Engineer: A methionine in one of the target's strands lies against several binder residues at once. It belongs to a putative auto-transporter adhesin head GIN domain-containing protein from Phnomibacter ginsenosidimutans, and the binder is a 64-residue minibinder.

The target sequence is: MAYRSNSHKAVKVLVRMPKLNAASIAGSGSIRSSNQLNSNGNFSATISGSGSVDVQTAATKVDATIAGSGNIVLAGKTDDLHVVISGSGSFKGYQLTANEASVQIAGSGDVQAYASNKLDAAISGSGSAYYKGNASVSVKTSGSGKVRKAD

The starting design is: MPDDVELTIDIPGEVRPPELRRIAERLARYGTERAEDALSFLAAAGVNLEIAPDPASFRVEAED

This is the structural model for those sequences.
Amino acid sequence: MAYRSNSHKAVKVLVRMPKLNAASIAGSGSIRSSNQLNSNGNFSATISGSGSVDVQTAATKVDATIAGSGNIVLAGKTDDLHVVISGSGSFKGYQLTANEASVQIAGSGDVQAYASNKLDAAISGSGSAYYKGNASVSVKTSGSGKVRKAD
Amino acid sequence: MPDDVELTIDIPGEVRPPELRRIAERLARYGTERAEDALSFLAAAGVNLEIAPDPASFRVEAED
């Protein structure tokens, strides 16, 4: 392959490991799992930019942070979910069953979460949080953002 | 372990420094099974993984 025509070609890295505790992306890369992650109790996903993470996890605590316009998609189960979005990104976690969830949105981002026991949501700006499950919900909003039950 | 995690990580080409493109093309052409090479490339491309202290294995494949 000539170097001139390959300057825009994507690179795909296949990684196998026993356990993954955190993944972070600065930029536009993407991470996708084909199976459920193993971790030492915690899993953290962080995006700065427009990248994406799409993984399955069973960690007892999950942290998801987006700064920018990236996307995080999580499935599986956890005891504690903590989501922070600064900007216009999205978190899609209806398939991640959490006992307790804490959601913070600053900007215009969107969160979709499942919580069975407790949900705390705080939104500054115009973002939205949607939730499933039968959690007790506590909401704080500043601006035109909304928190709504989606099931 | 039969339940190793399998990740697919895509690094787009248009925002990478030119030297990173050369490393990617070398890994695509000749391959590597060394975890250090794959992790160093990922870190230079802005992807950082916190792998548990357990032994890890990596296989790098580049798209044609």

How do they fit together?

Analyst: That methionine is target Met17. The binder's three strands pair with the target's through backbone hydrogen bonds, and its two helices add side-chain contacts. All structures and effects on binding here come from modeling and have not been tested experimentally. Each design is compared with the template, meaning the best design so far.

Engineer: What happens with tryptophan in place of Gly13, in a binder loop?

Analyst: Computed binding hardly moves, so the starting design remains the template. Glycine only grazes the target from Ser7 to Ala10. Tryptophan rests against target Lys9 and Val11 and forms a backbone hydrogen bond with Lys9. There seems to be room for a large ring, but little reward.

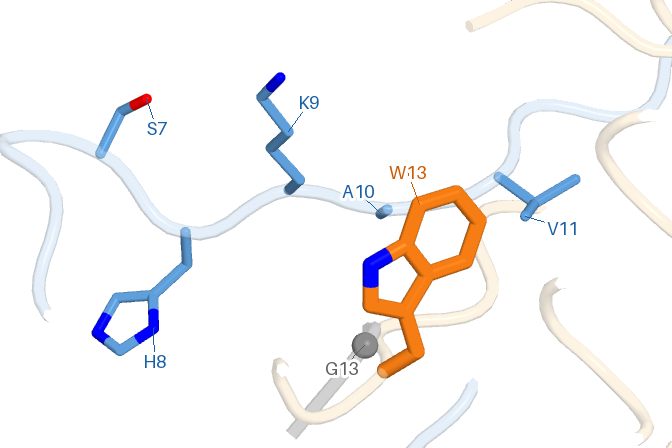
Tryptophan in place of Gly13 near target Lys9 and Val11, with the old side chain gray, the new one orange and target residues blue. The close-ups each come from a single predicted structure, whose polar contacts are dashed; the discussion ignores those that don't recur across predictions.

Engineer: And arginine in place of Asp10, in the binder's first strand?

Analyst: It is predicted to bind better and becomes the template. Aspartate forms salt bridges with target Lys12 and Arg32 and a hydrogen bond to Ser30. Arginine gives these up, keeping only the backbone bond to Ser30, while binder Arg59 gains contact with target Leu14. Losing salt bridges does not explain a gain. Perhaps aspartate's poor fit to strand geometry outweighs its charge pairing.

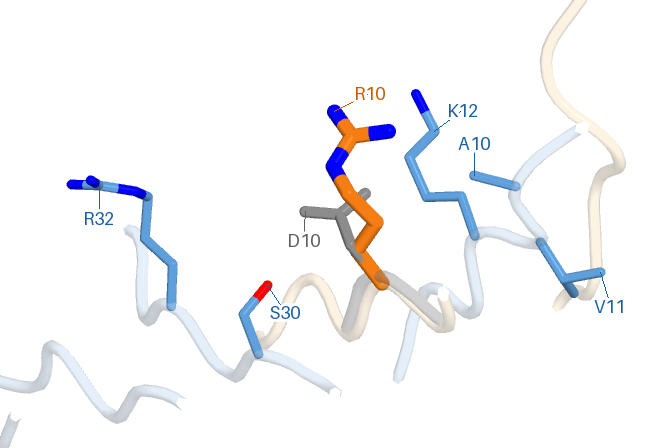
Arginine in place of Asp10, with target Lys12, Ser30 and Arg32.

Engineer: What about arginine in place of Ile11, next along that strand?

Analyst: Computed binding goes down sharply, and the mutation is dropped. Isoleucine pairs its backbone with target Val11, whereas with arginine the binder cannot be placed reliably. A long, charged side chain may disrupt a spot suited to a compact hydrophobic one.

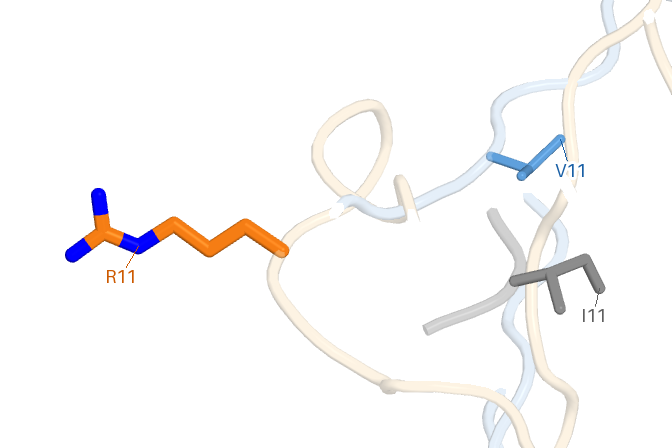
Arginine in place of Ile11, laid onto the earlier design's pose, with target Val11.

Engineer: How does glutamate in place of Asn48 fare, in the binder's second strand?

Analyst: The prediction is about level, and the template stays. Both residues make the same backbone hydrogen bond with target Ser24, so the added charge finds no partner. Elsewhere, binder Asp4 loses a salt bridge with target Arg16, and binder Val47 loses contact with target Ile31, at little apparent cost.

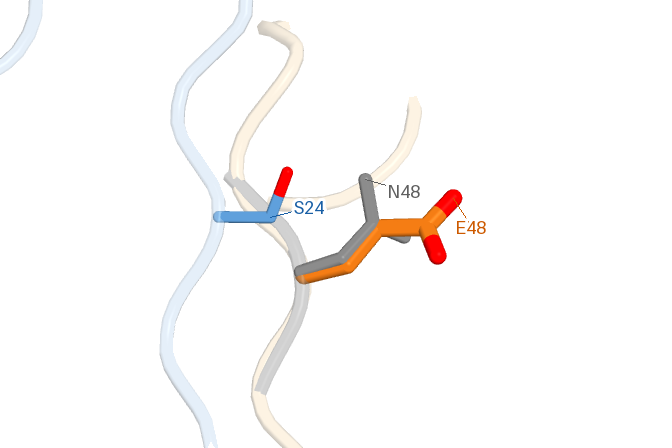
Glutamate in place of Asn48, with target Ser24.

Engineer: Back in the first strand, what does threonine in place of Ile9 do?

Analyst: That design is predicted to bind far worse and is set aside. Isoleucine bonds to the backbone of target Val13 and nestles against target Ile31. With threonine, no dependable arrangement of the complex emerges. Both side chains are branched near the backbone, but threonine is smaller and polar, which suggests this position needs a well-fitted hydrophobic group.

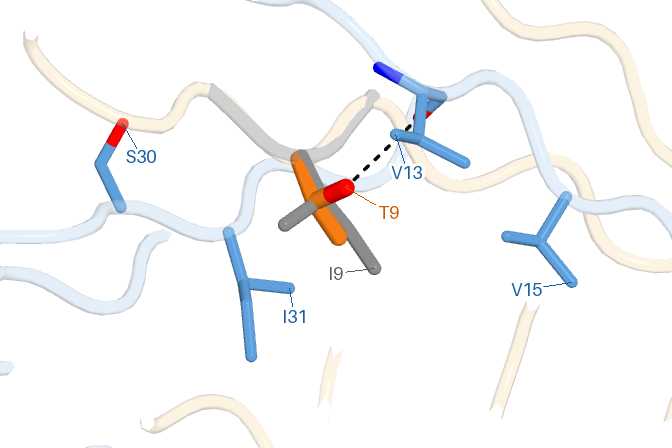
Threonine in place of Ile9, with target Val13, Val15 and Ile31.

Engineer: Take leucine in place of Ala52, in the loop after the second strand.

Analyst: Computed binding is essentially unchanged, so alanine stays. Leucine keeps the backbone hydrogen bond with target Lys19 but loses alanine's close contact with that residue. The extra bulk apparently finds no pocket to fill.

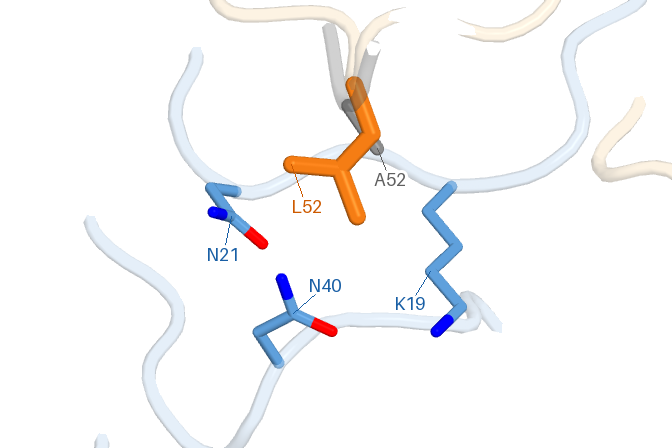
Leucine in place of Ala52, with target Lys19, Asn21 and Asn40.

Engineer: What follows from proline in place of Leu42, in the binder's second helix?

Analyst: Computed binding goes down, and the template keeps leucine. Leucine lies against target Val13, while proline makes no lasting contact. Binder Phe41 also loses target Val11, among other losses, although binder Gly13 and Val15 gain backbone bonds to target Lys9 and His8. Proline lacks the amide hydrogen a helix uses, so it may distort the helix as well as remove a hydrophobic contact.

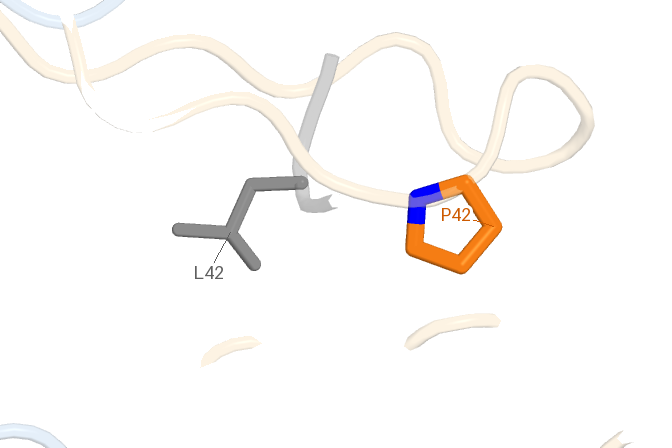
Proline in place of Leu42, with the old binder laid onto the new pose and no target residue close enough to draw.

Engineer: And glutamine in place of Glu61, in the third strand?

Analyst: It makes no real difference to predicted binding and is not kept. The backbone bond with target Lys12 survives, while glutamate's additional contact with that lysine goes, as does the salt bridge between binder Asp4 and target Arg16. A negative charge seems optional here, even beside a lysine.

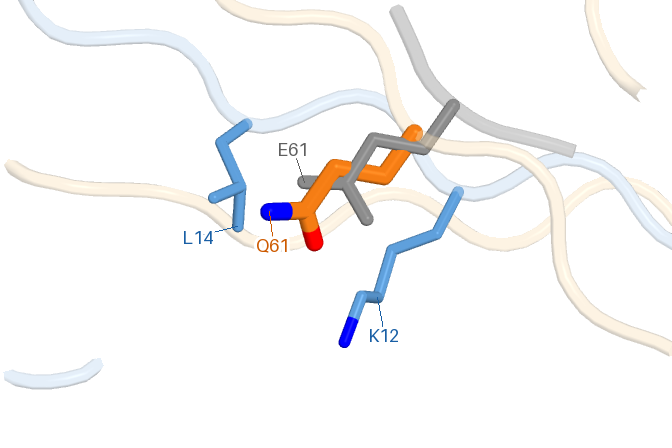
Glutamine in place of Glu61, with target Lys12 and Leu14.

Engineer: What if the binder has phenylalanine in place of Arg10?

Analyst: The two are predicted to bind about equally, so arginine stays. Phenylalanine preserves the backbone bond with target Ser30 and leans on target Lys12, while binder Asp4 and Arg21 lose their contacts with target Arg16 and Ser7. Since a neutral ring does as well, the earlier gain probably owes more to removing aspartate than to adding positive charge.

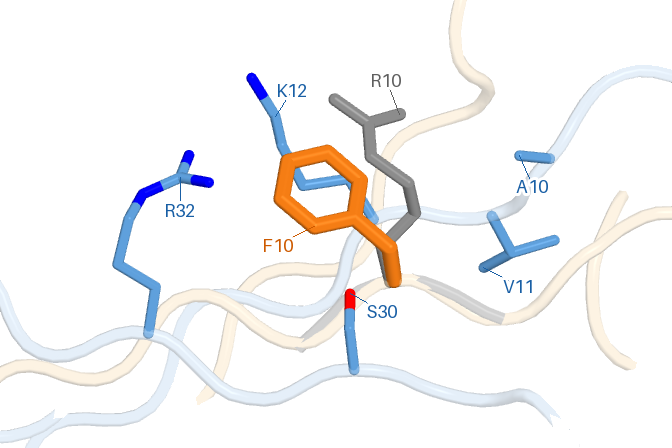
Phenylalanine in place of Arg10, with target Lys12, Ser30 and Arg32.

Engineer: How about alanine in place of Val15, in the loop after the first strand?

Analyst: Computed binding holds steady, and the template is unchanged. Valine has no persistent target contact, and alanine merely brushes target Ser28, so trimming this side chain has little to disturb. Binder Asp4 again loses its salt bridge without evident harm.

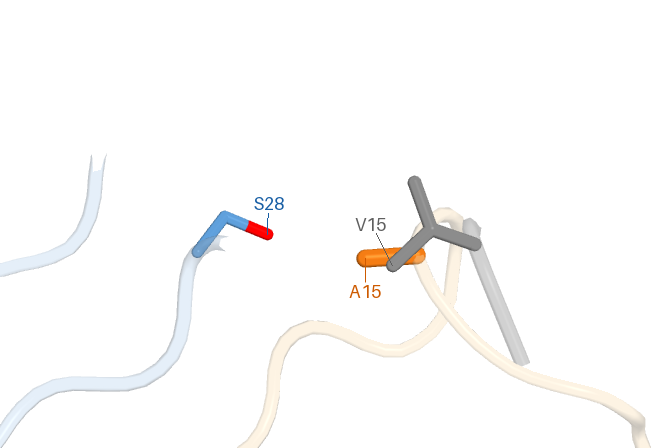
Alanine in place of Val15, with target Ser28.

Engineer: In the same loop, what comes of aspartate in place of Pro12?

Analyst: This design is predicted to bind worse, so proline is retained. Proline sits against target Ser28, whereas aspartate only skims Ser28 and Ala10. The rigid ring may both supply a snug contact and steady the end of the strand, and a flexible, charged replacement would do neither well.

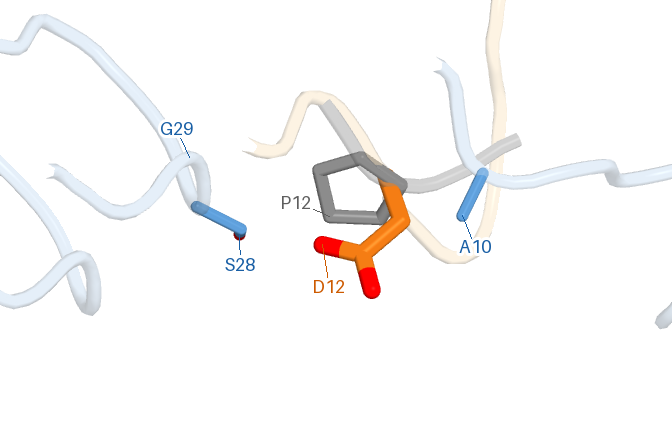
Aspartate in place of Pro12, with target Ala10, Ser28 and Gly29.

Engineer: And arginine in place of Pro55, in the loop before the third strand?

Analyst: Computed binding goes up, making this the template, with Arg10 and Arg55. Proline scarcely reaches target Pro18, but arginine lies against it, plausibly using the hydrocarbon part of its long side chain. Binder Ile51 also gains contact with target Leu20. These additions may outweigh the loss of binder Ala52's backbone bond to target Lys19 and binder Asp4's salt bridge.

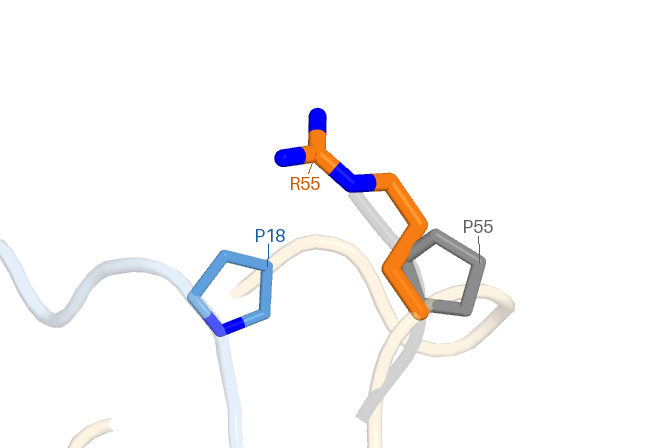
Arginine in place of Pro55, with target Pro18.

Engineer: Near the start of the binder, what does glutamine in place of Asp3 do?

Analyst: Predicted binding stays much the same, and aspartate remains. Either residue hydrogen-bonds to target Asn38 through its backbone, which may be why the side chain matters little. Binder Ile51 loses its contact with target Leu20, so that contact alone is unlikely to explain the gain from Arg55.

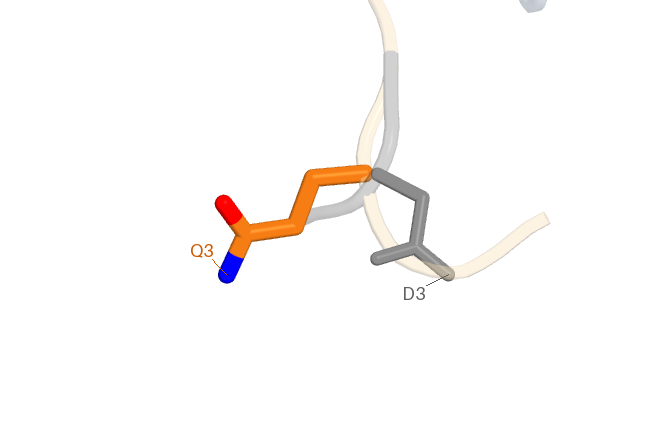
Glutamine in place of Asp3, with no target residue close enough to draw.

Engineer: What is the result of tyrosine in place of Ile9?

Analyst: Computed binding falls a long way, and isoleucine stays. Tyrosine keeps the backbone bond with target Val13 and the contact with Ile31, and extends to Gly29 and Ser30. Meanwhile, binder Asp3 and Arg10 lose their contacts with target Asn38 and Ala10. Touching more residues need not mean fitting better. Together with threonine, this suggests a tight hydrophobic space that suits neither a small polar group nor a bulky ring.

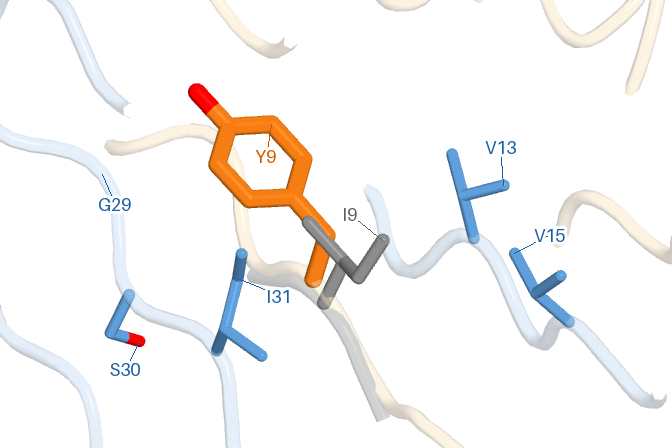
Tyrosine in place of Ile9, with target Val13, Gly29, Ser30 and Ile31.

Engineer: And histidine in place of Gly13?

Analyst: There is no appreciable change in predicted binding, so glycine stays. Where glycine only grazes the target loop, histidine rests on target His8 and hydrogen-bonds to its backbone. Elsewhere, binder Glu6 gains a bond to target Ser34, and contact with target Lys12 passes from binder Glu63 to Glu61. As with tryptophan, new contacts on this loop seem to add little.

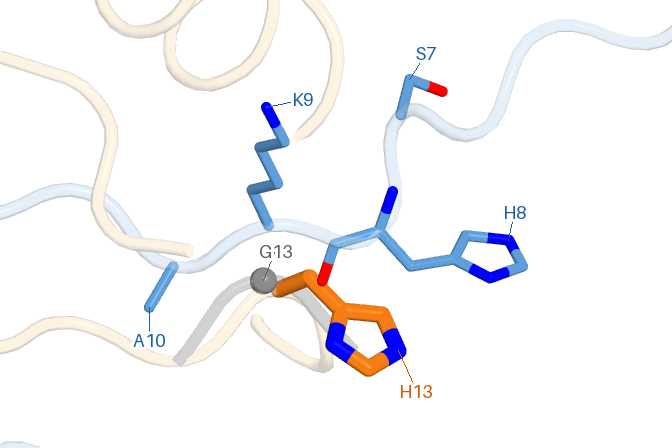
Histidine in place of Gly13, with target Ser7, His8, Lys9 and Ala10.

Engineer: In the second helix, how does leucine in place of Ala45 fare?

Analyst: The computed result matches the template closely, and the mutation is left behind. Alanine just brushes target Ala26, and leucine adds only a glancing touch on target Val11, while binder Val47 loses target Ile25. The larger side chain probably buries too little surface to help.

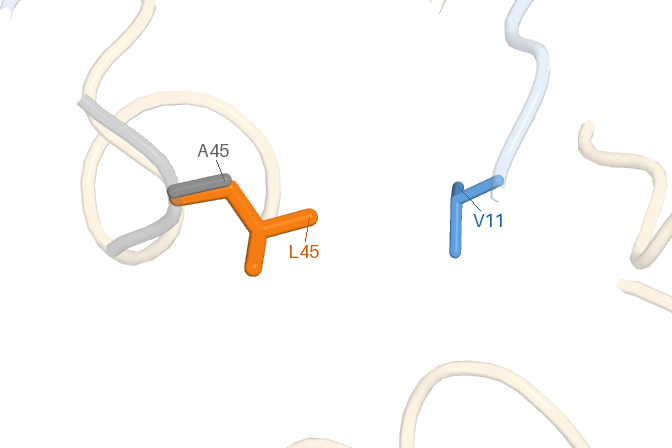
Leucine in place of Ala45, with target Val11.

Engineer: What about methionine in place of Leu7, in the first strand?

Analyst: It is predicted to bind about as well, so leucine is kept. Both pair with the backbone of target Val15 and fit among target Met17, Leu20, Ile31 and Ser33. Methionine also reaches target Leu37, while binder Thr8 loses target Leu14. This pocket appears to accept either hydrophobic side chain of roughly this size.

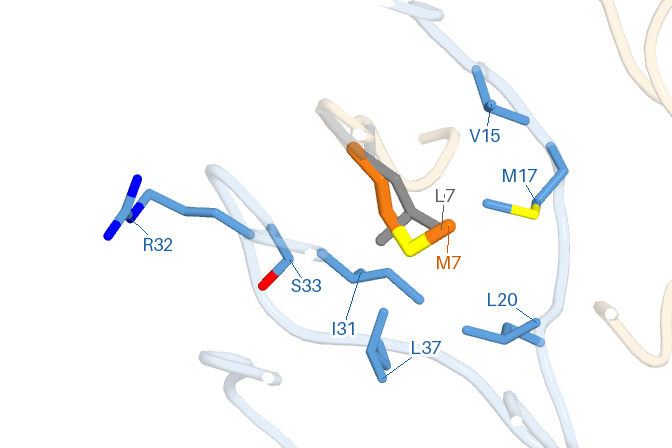
Methionine in place of Leu7, with target Met17, Leu20, Ile31, Ser33 and Leu37.

Engineer: And threonine in place of Asn48?

Analyst: Computed binding goes up, and this becomes the template. Threonine makes the same backbone bond with target Ser24 as asparagine. Elsewhere, binder Arg21 gains a hydrogen bond to the backbone of target Lys9, while binder Val47 loses target Ile25 and binder Glu63 loses target Ala10 and Lys12. These contacts offer no clear explanation. Threonine favors strands more than asparagine or glutamate does, so it may steady the pairing.

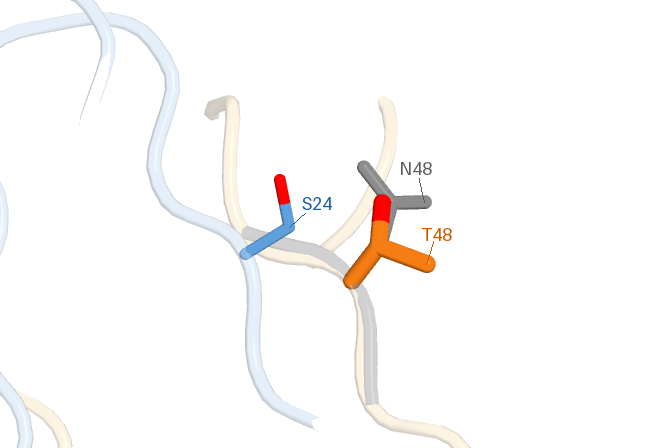
Threonine in place of Asn48, with target Ser24.

Engineer: Which design comes out best overall?

Analyst: That last one, carrying Arg10, Thr48 and Arg55. It is predicted to bind far better than the starting design, and its interface is modeled with confidence.

Its sequence is: MPDDVELTIRIPGEVRPPELRRIAERLARYGTERAEDALSFLAAAGVTLEIAPDRASFRVEAED

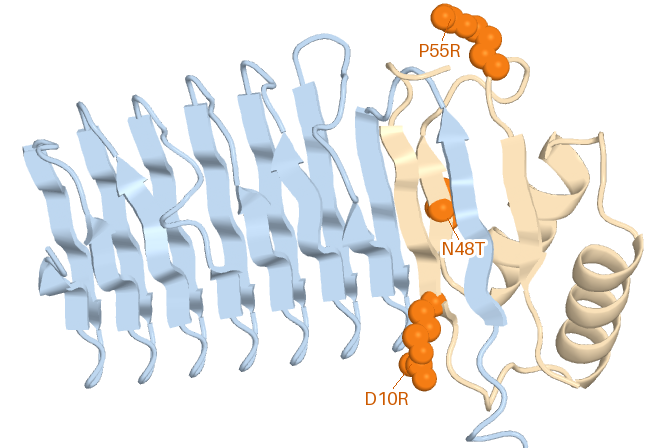
The whole final complex, with the target pale blue, the binder pale orange and the side chains that differ from the start as orange spheres.

Engineer: So what does this target want from a binder?

Analyst: The predictions favor extensive backbone pairing supported by well-fitted hydrophobic side chains. The binder's first strand bonds to the target from Val11 to Met17 on one side and from Ser30 to Ser34 on the other. Along it, they favor leucine or methionine at position 7, isoleucine at 9 against target Ile31, and isoleucine at 11, followed by Pro12 against target Ser28. Binder Leu42 is favored against target Val13, strand-forming threonine at 48 opposite target Ser24, and a long arginine at 55 reaching target Pro18. Position 10 does well with arginine or phenylalanine, while the mutations tried at 3, 13, 15, 45, 52 and 61 change little.

The predictions argue against threonine or tyrosine at 9, arginine at 11, aspartate at 12 and proline in the helix at 42. They also disfavor aspartate at 10, despite the salt bridges it makes.